# Side-chain swaps in a minibinder against glycine cleavage system H protein

The target is the glycine cleavage system H protein of Neisseria elongata.

Target sequence: MSTPQEIWISRIDGKYTEVFLDKKASATLFEYMVGRMYQVAPGYAEQFEYGNWETFAIDDASEQDYMAIYGLILEAADKLEVVKPYRAELKAALEADPRFMAKAA

Starting binder sequence: GPKVKLRDVFRANYILYKLIKKGPPIREEARAFAEQVRNEDPEFYRLIMEVADDISKENIIRLLEYIARKFPDEDRVRRGIAKMKKLL

Predicted starting complex, target first:
Amino acid sequence: MSTPQEIWISRIDGKYTEVFLDKKASATLFEYMVGRMYQVAPGYAEQFEYGNWETFAIDDASEQDYMAIYGLILEAADKLEVVKPYRAELKAALEADPRFMAKAA
Amino acid sequence: GPKVKLRDVFRANYILYKLIKKGPPIREEARAFAEQVRNEDPEFYRLIMEVADDISKENIIRLLEYIARKFPDEDRVRRGIAKMKKLL
Repeated sequence: MSTPQEIWISRIDGKYTEVFLDKKASATLFEYMVGRMYQVAPGYAEQFEYGNWETFAIDDASEQDYMAIYGLILEAADKLEVVKPYRAELKAALEADPRFMAKAA
Repeated sequence: GPKVKLRDVFRANYILYKLIKKGPPIREEARAFAEQVRNEDPEFYRLIMEVADDISKENIIRLLEYIARKFPDEDRVRRGIAKMKKLL
């Protein structure tokens, strides 16, 4: 069993909101995201690719880039078997972020 | 033995990227993170604080080399450091 890896969604009061994936799921999701990020969320893509080493943070993404990242993460969870088990947790955590709730209005 | 955890390294690199690209406004975030690891790894703390105080190639490389020594068999660290050096 791989050591859990984390995805950091929100930073509130100095603390990250985290989702934990196993190593293989995290690596697979990260590679999928890097392959698409420059097209779907260009304002965050460099920080995503260079600031992260497989596990990743999206706390600094703009509201617009965040919504593109949301769609991309769920797309990955639908396509990639090793990511699928985390879909519900990822969706719930991503939808709890103020950037999502603002767009849902 | 080493006190730094891999998750701490990933967090440190994310902050390091921001220091390189955004500069002084990130200093307080970097210092706050350093305080979170201070008791577990005082050398890691010191190296992060030195980068926050002087965002220079020399200080950044010193921090990255410390991380490499702590995780010599971790491919994620090796690949990540290679990426970060391209930004310098």

All structures and binding outcomes here are computed, and are presumably sensible estimates rather than measurements.

1. The binder receives aspartate in place of Arg11, asparagine in place of Tyr17 and serine in place of Gly80. Arg11 touches target Trp8 and Glu18, Tyr17 lies against target Glu46, Gln47, Tyr50 and Gly51, and Gly80 grazes target Trp53. The variant's predicted affinity sinks far below that of the parent sequence, the best design so far. No reliable pose emerges, and the swaps cannot be judged separately.

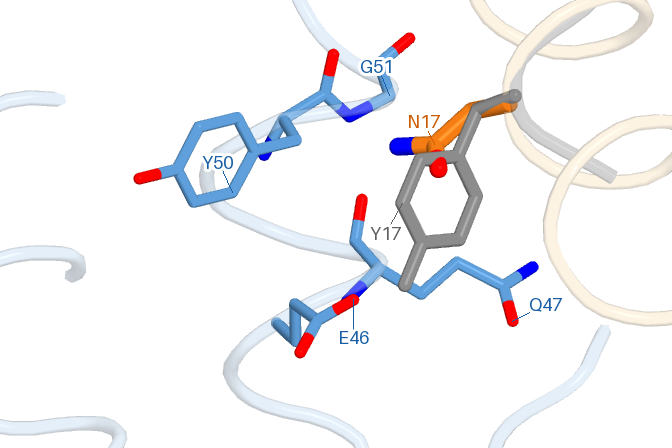
Asparagine (orange) in place of Tyr17 (gray), overlaid on the parent pose, with target Glu46, Gln47, Tyr50 and Gly51 (blue). In every panel, a dashed line is a polar contact in that particular model; the discussion ignores those that don't recur across predictions.

2. This round puts isoleucine in place of Tyr14 and phenylalanine in place of Lys21. Tyr14 hydrogen-bonds to target Tyr44, Gln47 and Asp59, and Lys21 forms a salt bridge with target Glu46. The affinity forecast is a steep decline. The variant has no dependable pose, perhaps because neither hydrophobic replacement can supply those polar interactions.

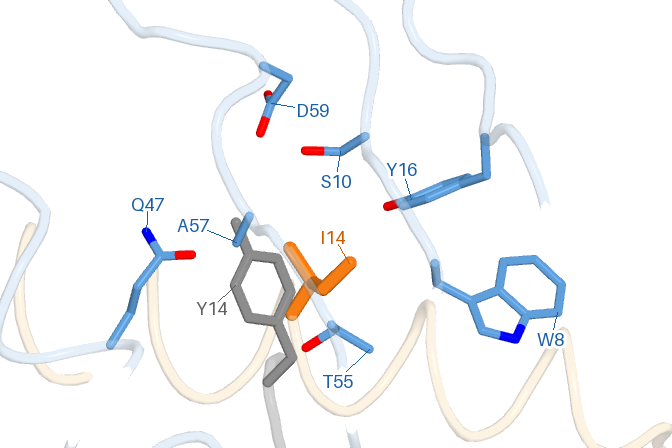
Isoleucine in place of Tyr14, near target Trp8, Gln47, Ala57 and Asp59.

3. Next come isoleucine in place of Arg7, which pairs with target Glu6 and Glu18, and lysine in place of Arg76, which rests on target Glu54 near Lys23. Versus the parent sequence, the variant is predicted to bind worse. Lys76 keeps the Glu54 contact, while Ile7 meets target Trp8 but forms no salt bridges, a plausible source of the loss.

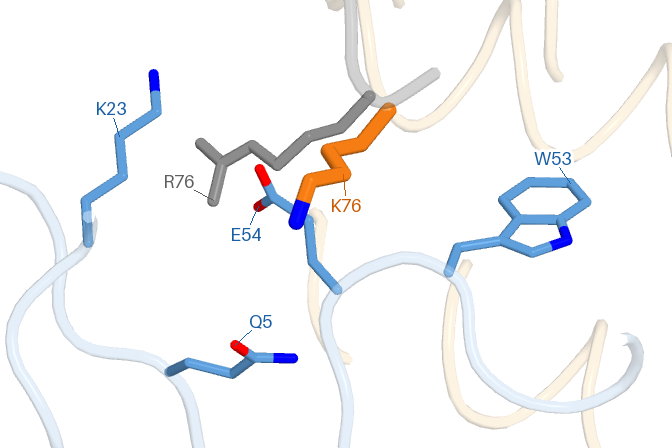
Lysine in place of Arg76, near target Lys23, Trp53 and Glu54.

4. The swaps are threonine in place of Tyr17, asparagine in place of Lys21 and tyrosine in place of Ile81. Tyr17 and Lys21 both engage target Glu46, and Ile81 touches target Trp53. When these are introduced, modelled binding is greatly weakened. No trustworthy pose remains, possibly because Glu46 loses both partners.

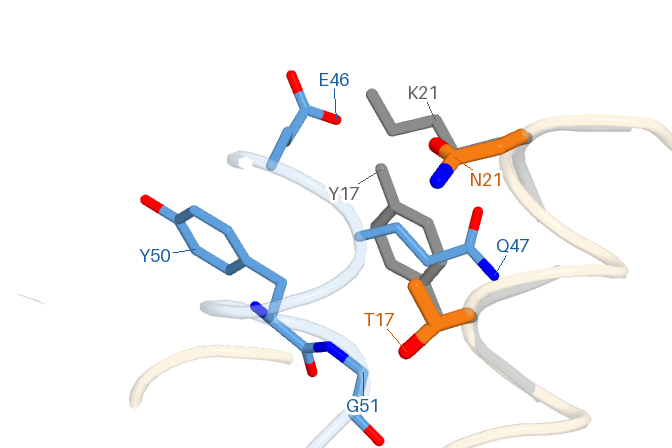
Threonine and asparagine in place of Tyr17 and Lys21, overlaid on the parent pose near target Glu46 and Gln47.

5. The binder takes asparagine in place of Arg7, phenylalanine in place of Tyr17 and methionine in place of Arg76. The arginines contact target glutamates, and Tyr17 hydrogen-bonds to target Glu46 and the Gln47 backbone. The predicted binding outlook is negative. Phe17 preserves the ring packing, Asn7 hydrogen-bonds to target Glu6, and Met76 spreads over target Gln5 and Trp53 to Thr55. These contacts may not repay the missing hydroxyl and Arg7 salt bridges.

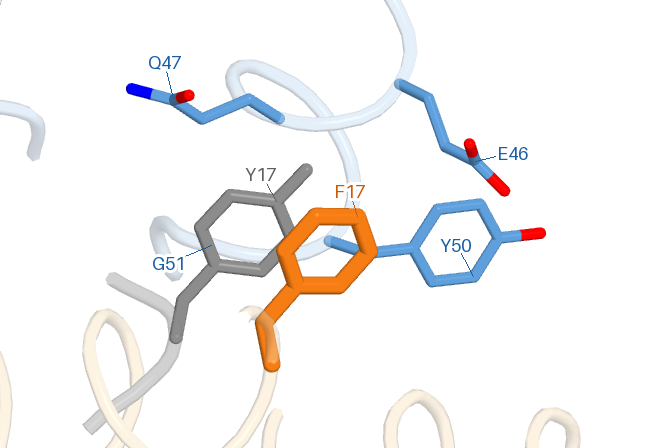
Phenylalanine in place of Tyr17, near target Glu46, Gln47 and Tyr50.

6. This variant has asparagine in place of Arg11, leucine in place of Tyr17 and tyrosine in place of Leu87. Arg11 pairs with target Glu18, while Tyr17 and Leu87 both touch target Tyr50. Its computed affinity falls far below that of the parent sequence. Without a credible pose, loss of the Tyr17 ring is only one candidate cause.

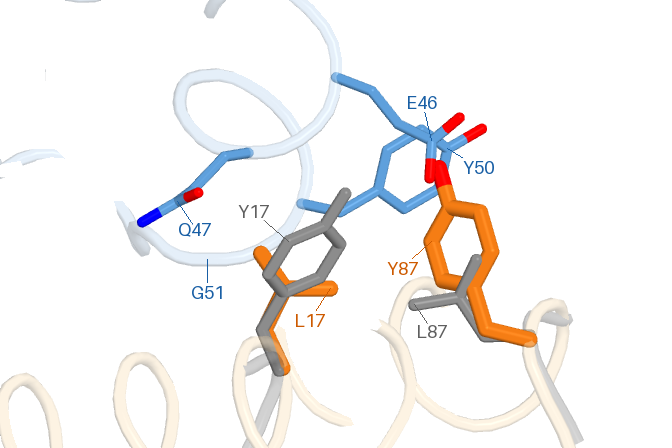
Leucine and tyrosine in place of Tyr17 and Leu87, overlaid on the parent pose near target Glu46 and Tyr50.

7. Leucine in place of Lys21 accompanies tyrosine in place of Leu87, altering partners of target Glu46 and Tyr50 respectively. The affinity prediction is a large decline. The pose is uncertain even with Tyr17 intact, suggesting that the lost salt bridge, the added bulk or both are poorly tolerated.

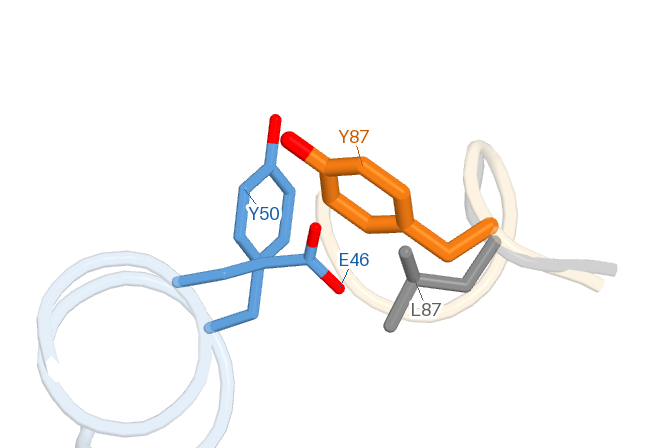
Tyrosine in place of Leu87, overlaid on the parent pose near target Glu46 and Tyr50.

8. The round puts alanine in place of Glu29, which pairs with the target's Arg11, and valine in place of Leu64, which touches target Trp53. Versus the parent sequence, the modelled variant probably binds worse. Neither shorter side chain keeps a steady target contact, and binder Tyr14 loses its hydrogen bonds to target Tyr44 and Gln47, either of which could explain a decline.

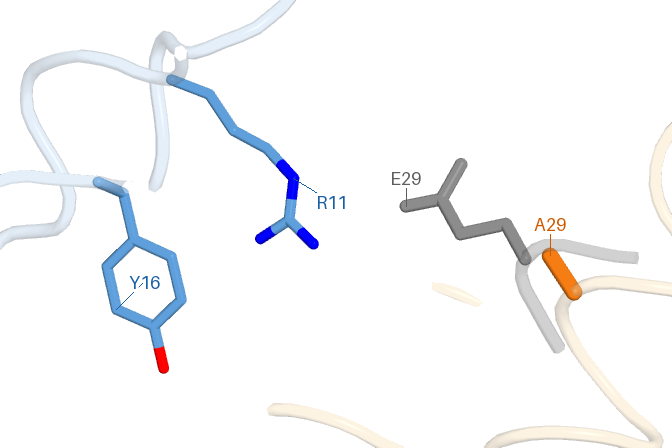
Alanine in place of Glu29, near target Arg11 and Tyr16.

9. The swaps are glutamate in place of Pro42, in helix 3, and proline in place of Ala82, in helix 5. Neither original residue steadily touches the target. When they are introduced, predicted binding is greatly improved, and the variant becomes the parent sequence. The new residues also lack steady target contacts. Elsewhere, binder Arg7 and Arg76 gain packing against target Trp8 and Gln5 respectively, while Tyr14 loses its hydrogen bond to target Asp59. Proline constrains the backbone, so the helices may settle differently, but the contacts do not explain so large a gain.

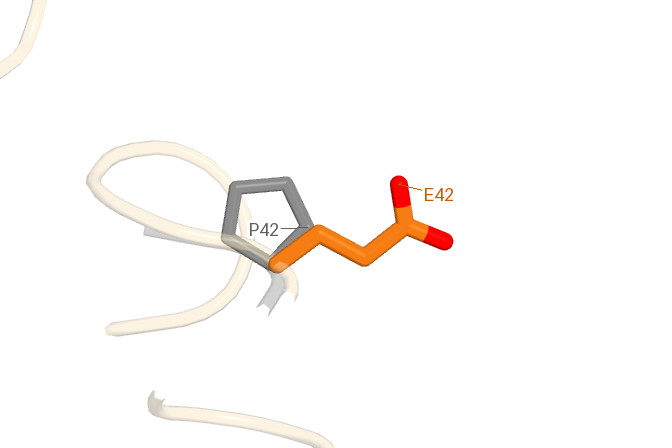
Glutamate in place of Pro42, with the old binder overlaid on the new pose and no target residue nearby.

10. The binder receives glycine in place of Lys3, asparagine in place of Tyr14 and valine in place of Ile81. Lys3 has no steady partner, Tyr14 now hydrogen-bonds to target Tyr44, Gln47 and Asp60, and Ile81 touches target Trp53. The computed binding outlook is positive, and all three swaps join the parent sequence. Asn14 hydrogen-bonds to the backbone of target Gly51 and Ala57, Val81 stays against Trp53, and binder Lys83 gains a salt bridge with target Glu49. A short amide may suit that stretch of backbone, although its contribution is not isolated.

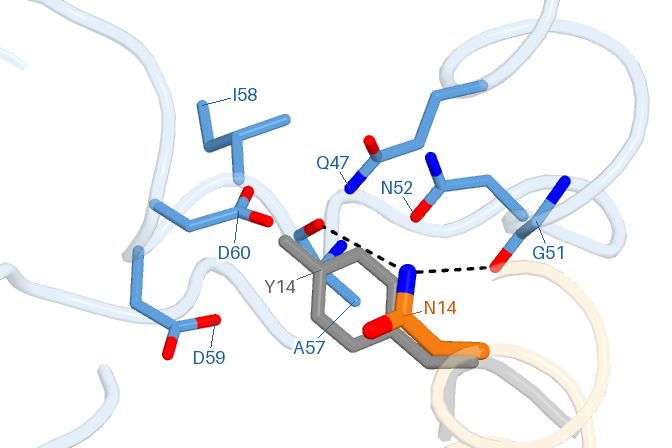
Asparagine in place of Tyr14, near target Gln47, Gly51, Ala57 and Asp60.

11. Next come methionine in place of Asn13, arginine in place of Asn14 and histidine in place of Lys22. Both asparagines hydrogen-bond to the target backbone, whereas Lys22 only brushes target Gln47 and Asp60. The variant's expected affinity drops below that of the parent sequence. Arg14 pairs with target Asp59 and Asp60, Met13 touches target Trp53, and His22 has no steady partner. The new salt bridges apparently fail to offset the lost backbone bonds.

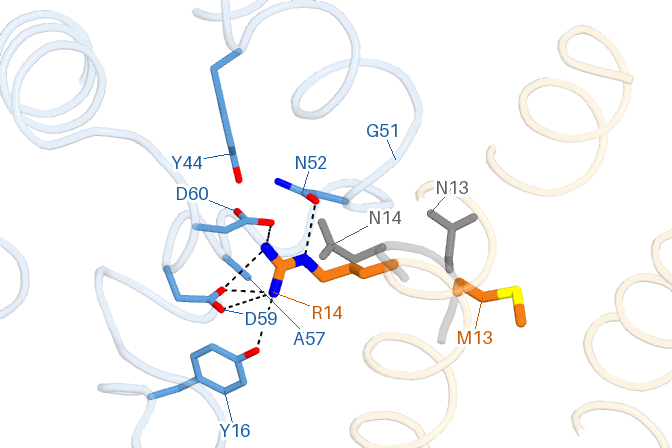
Methionine and arginine in place of Asn13 and Asn14, near target Asn52, Asp59 and Asp60.

12. This round puts asparagine in place of Phe10, glutamate in place of Arg76 and methionine in place of Leu87. Phe10 covers target Trp8, Trp53 and Thr55, Arg76 contacts target Gln5, Glu6, Trp53 and Glu54, and Leu87 touches target Tyr50. The affinity forecast is a sharp decline. Asn10 hydrogen-bonds to Thr55 and the Trp53 backbone, Glu76 pairs with target Lys23, and Met87 stays on Tyr50. Such polar gains seem a poor exchange for a ring against two tryptophans.

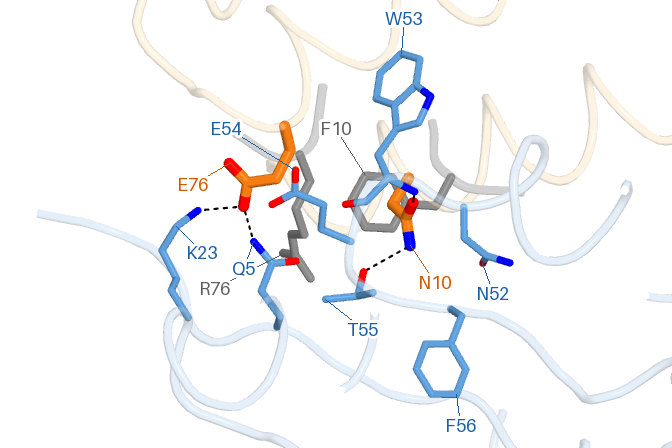
Asparagine and glutamate in place of Phe10 and Arg76, near target Lys23, Trp53 and Thr55.

13. The variant carries tyrosine in place of Phe10, asparagine in place of Arg11 and histidine in place of Tyr17. Phe10 meets both target tryptophans, Arg11 now engages target Ser10 and Asp59, and Tyr17 bonds to target Glu46 and Gln47. Versus the parent sequence, it is predicted to bind far worse. No convincing pose is available to show which change matters most.

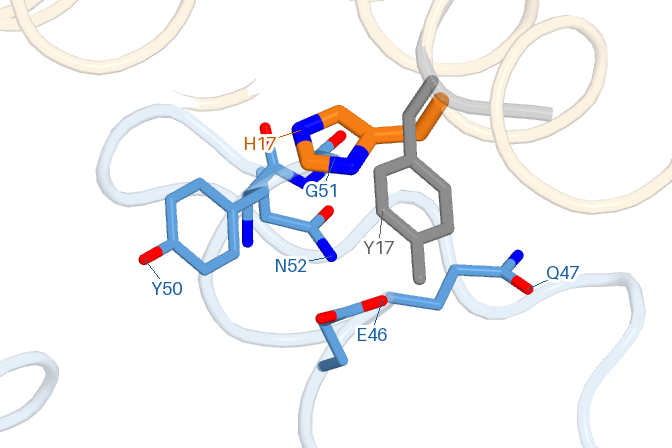
Histidine in place of Tyr17, overlaid on the parent pose near target Glu46 and Tyr50.

14. The swaps are glutamate in place of Asn13, which contacts target Trp53 and the Tyr50 backbone, and alanine in place of Tyr17, which lies along the target helix bearing Tyr50. When both are introduced, modelled binding is severely weakened. The pose is unresolved, plausibly because alanine lacks the ring and charged glutamate cannot donate a hydrogen bond as asparagine can.

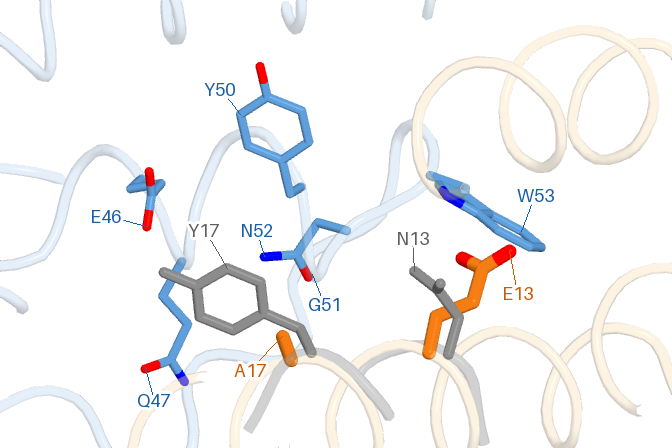
Glutamate and alanine in place of Asn13 and Tyr17, overlaid on the parent pose near target Tyr50 and Trp53.

15. The binder takes tryptophan in place of Tyr17 and isoleucine in place of Leu87, both neighbours of target Tyr50. The predicted binding outlook is unfavorable. Both replacements keep their packing partners, but Trp17 lacks the hydrogen bonds to target Glu46 and Gln47. As with phenylalanine, a large ring seems to preserve the pose without replacing the hydroxyl.

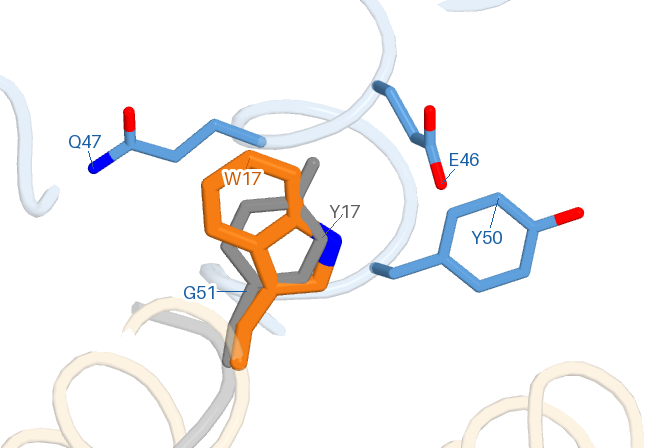
Tryptophan in place of Tyr17, near target Glu46, Gln47 and Tyr50.

16. This round brings proline in place of Glu74, lysine in place of Arg79 and asparagine in place of Gly80. Arg79 pairs with target Glu54, while Glu74 and Gly80 skim target Gln5 and Trp53 respectively. The variant's computed affinity sinks far below that of the parent sequence. Pro74 and Lys79 lack steady target contacts, Asn80 meets Trp53, and the pose shifts, separating binder Leu6 and Arg7 from target Trp8 and Tyr16 respectively. Added bulk beside Trp53 may displace the binder.

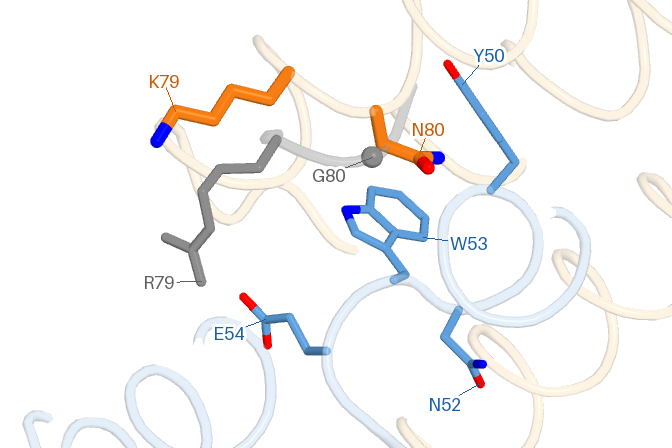
Lysine and asparagine in place of Arg79 and Gly80, near target Trp53 and Glu54.

17. The swaps are serine in place of Lys5, aspartate in place of Asn39 and aspartate in place of Glu50, all binder positions without steady target contacts. The affinity prediction shows essentially no departure from the parent sequence, which is retained. The replacements also find no steady partners, which probably explains the neutral result.

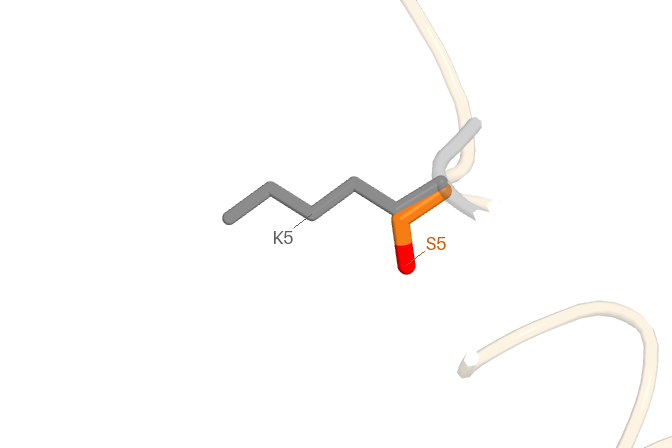
Serine in place of Lys5, with no target residue nearby.

The best design overall comes from round 10 and is predicted to bind far better than the start. It carries Glu42 and Pro82 from round 9, together with Gly3, Asn14 and Val81.

Final binder sequence: GPGVKLRDVFRANNILYKLIKKGPPIREEARAFAEQVRNEDEEFYRLIMEVADDISKENIIRLLEYIARKFPDEDRVRRGVPKMKKLL

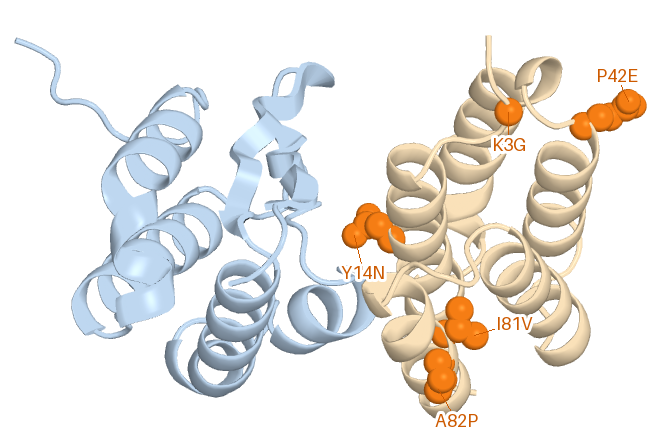
The final complex, with the target pale blue, the binder pale orange and the changed side chains as orange spheres.

The predictions favor a binder that surrounds target Trp53 with hydrophobic side chains, here Phe10, Leu64, Ile67, Val77, Val81 and Met84, with Gly80 leaving room and Leu87 resting on target Tyr50. Along helix 1, they favor short amides at positions 13 and 14 to bond with the target backbone, and tyrosine at 17 for both ring and hydroxyl. Around this core, binder Arg11, Lys18, Lys21, Arg79 and Lys83 pair with target Asp59, Asp60, Glu46, Glu54 and Glu49 respectively, while Arg7 and Arg76 add packing and hydrogen bonds. Glu42 and Pro82 are worth keeping together, although their benefit is unexplained.

Because every round combines swaps, these preferences remain inferences. The predictions argue against replacing Tyr17 or Phe10, removing the charge of Lys21, lengthening the side chains of the two asparagines, or adding bulk at positions 80 and 87.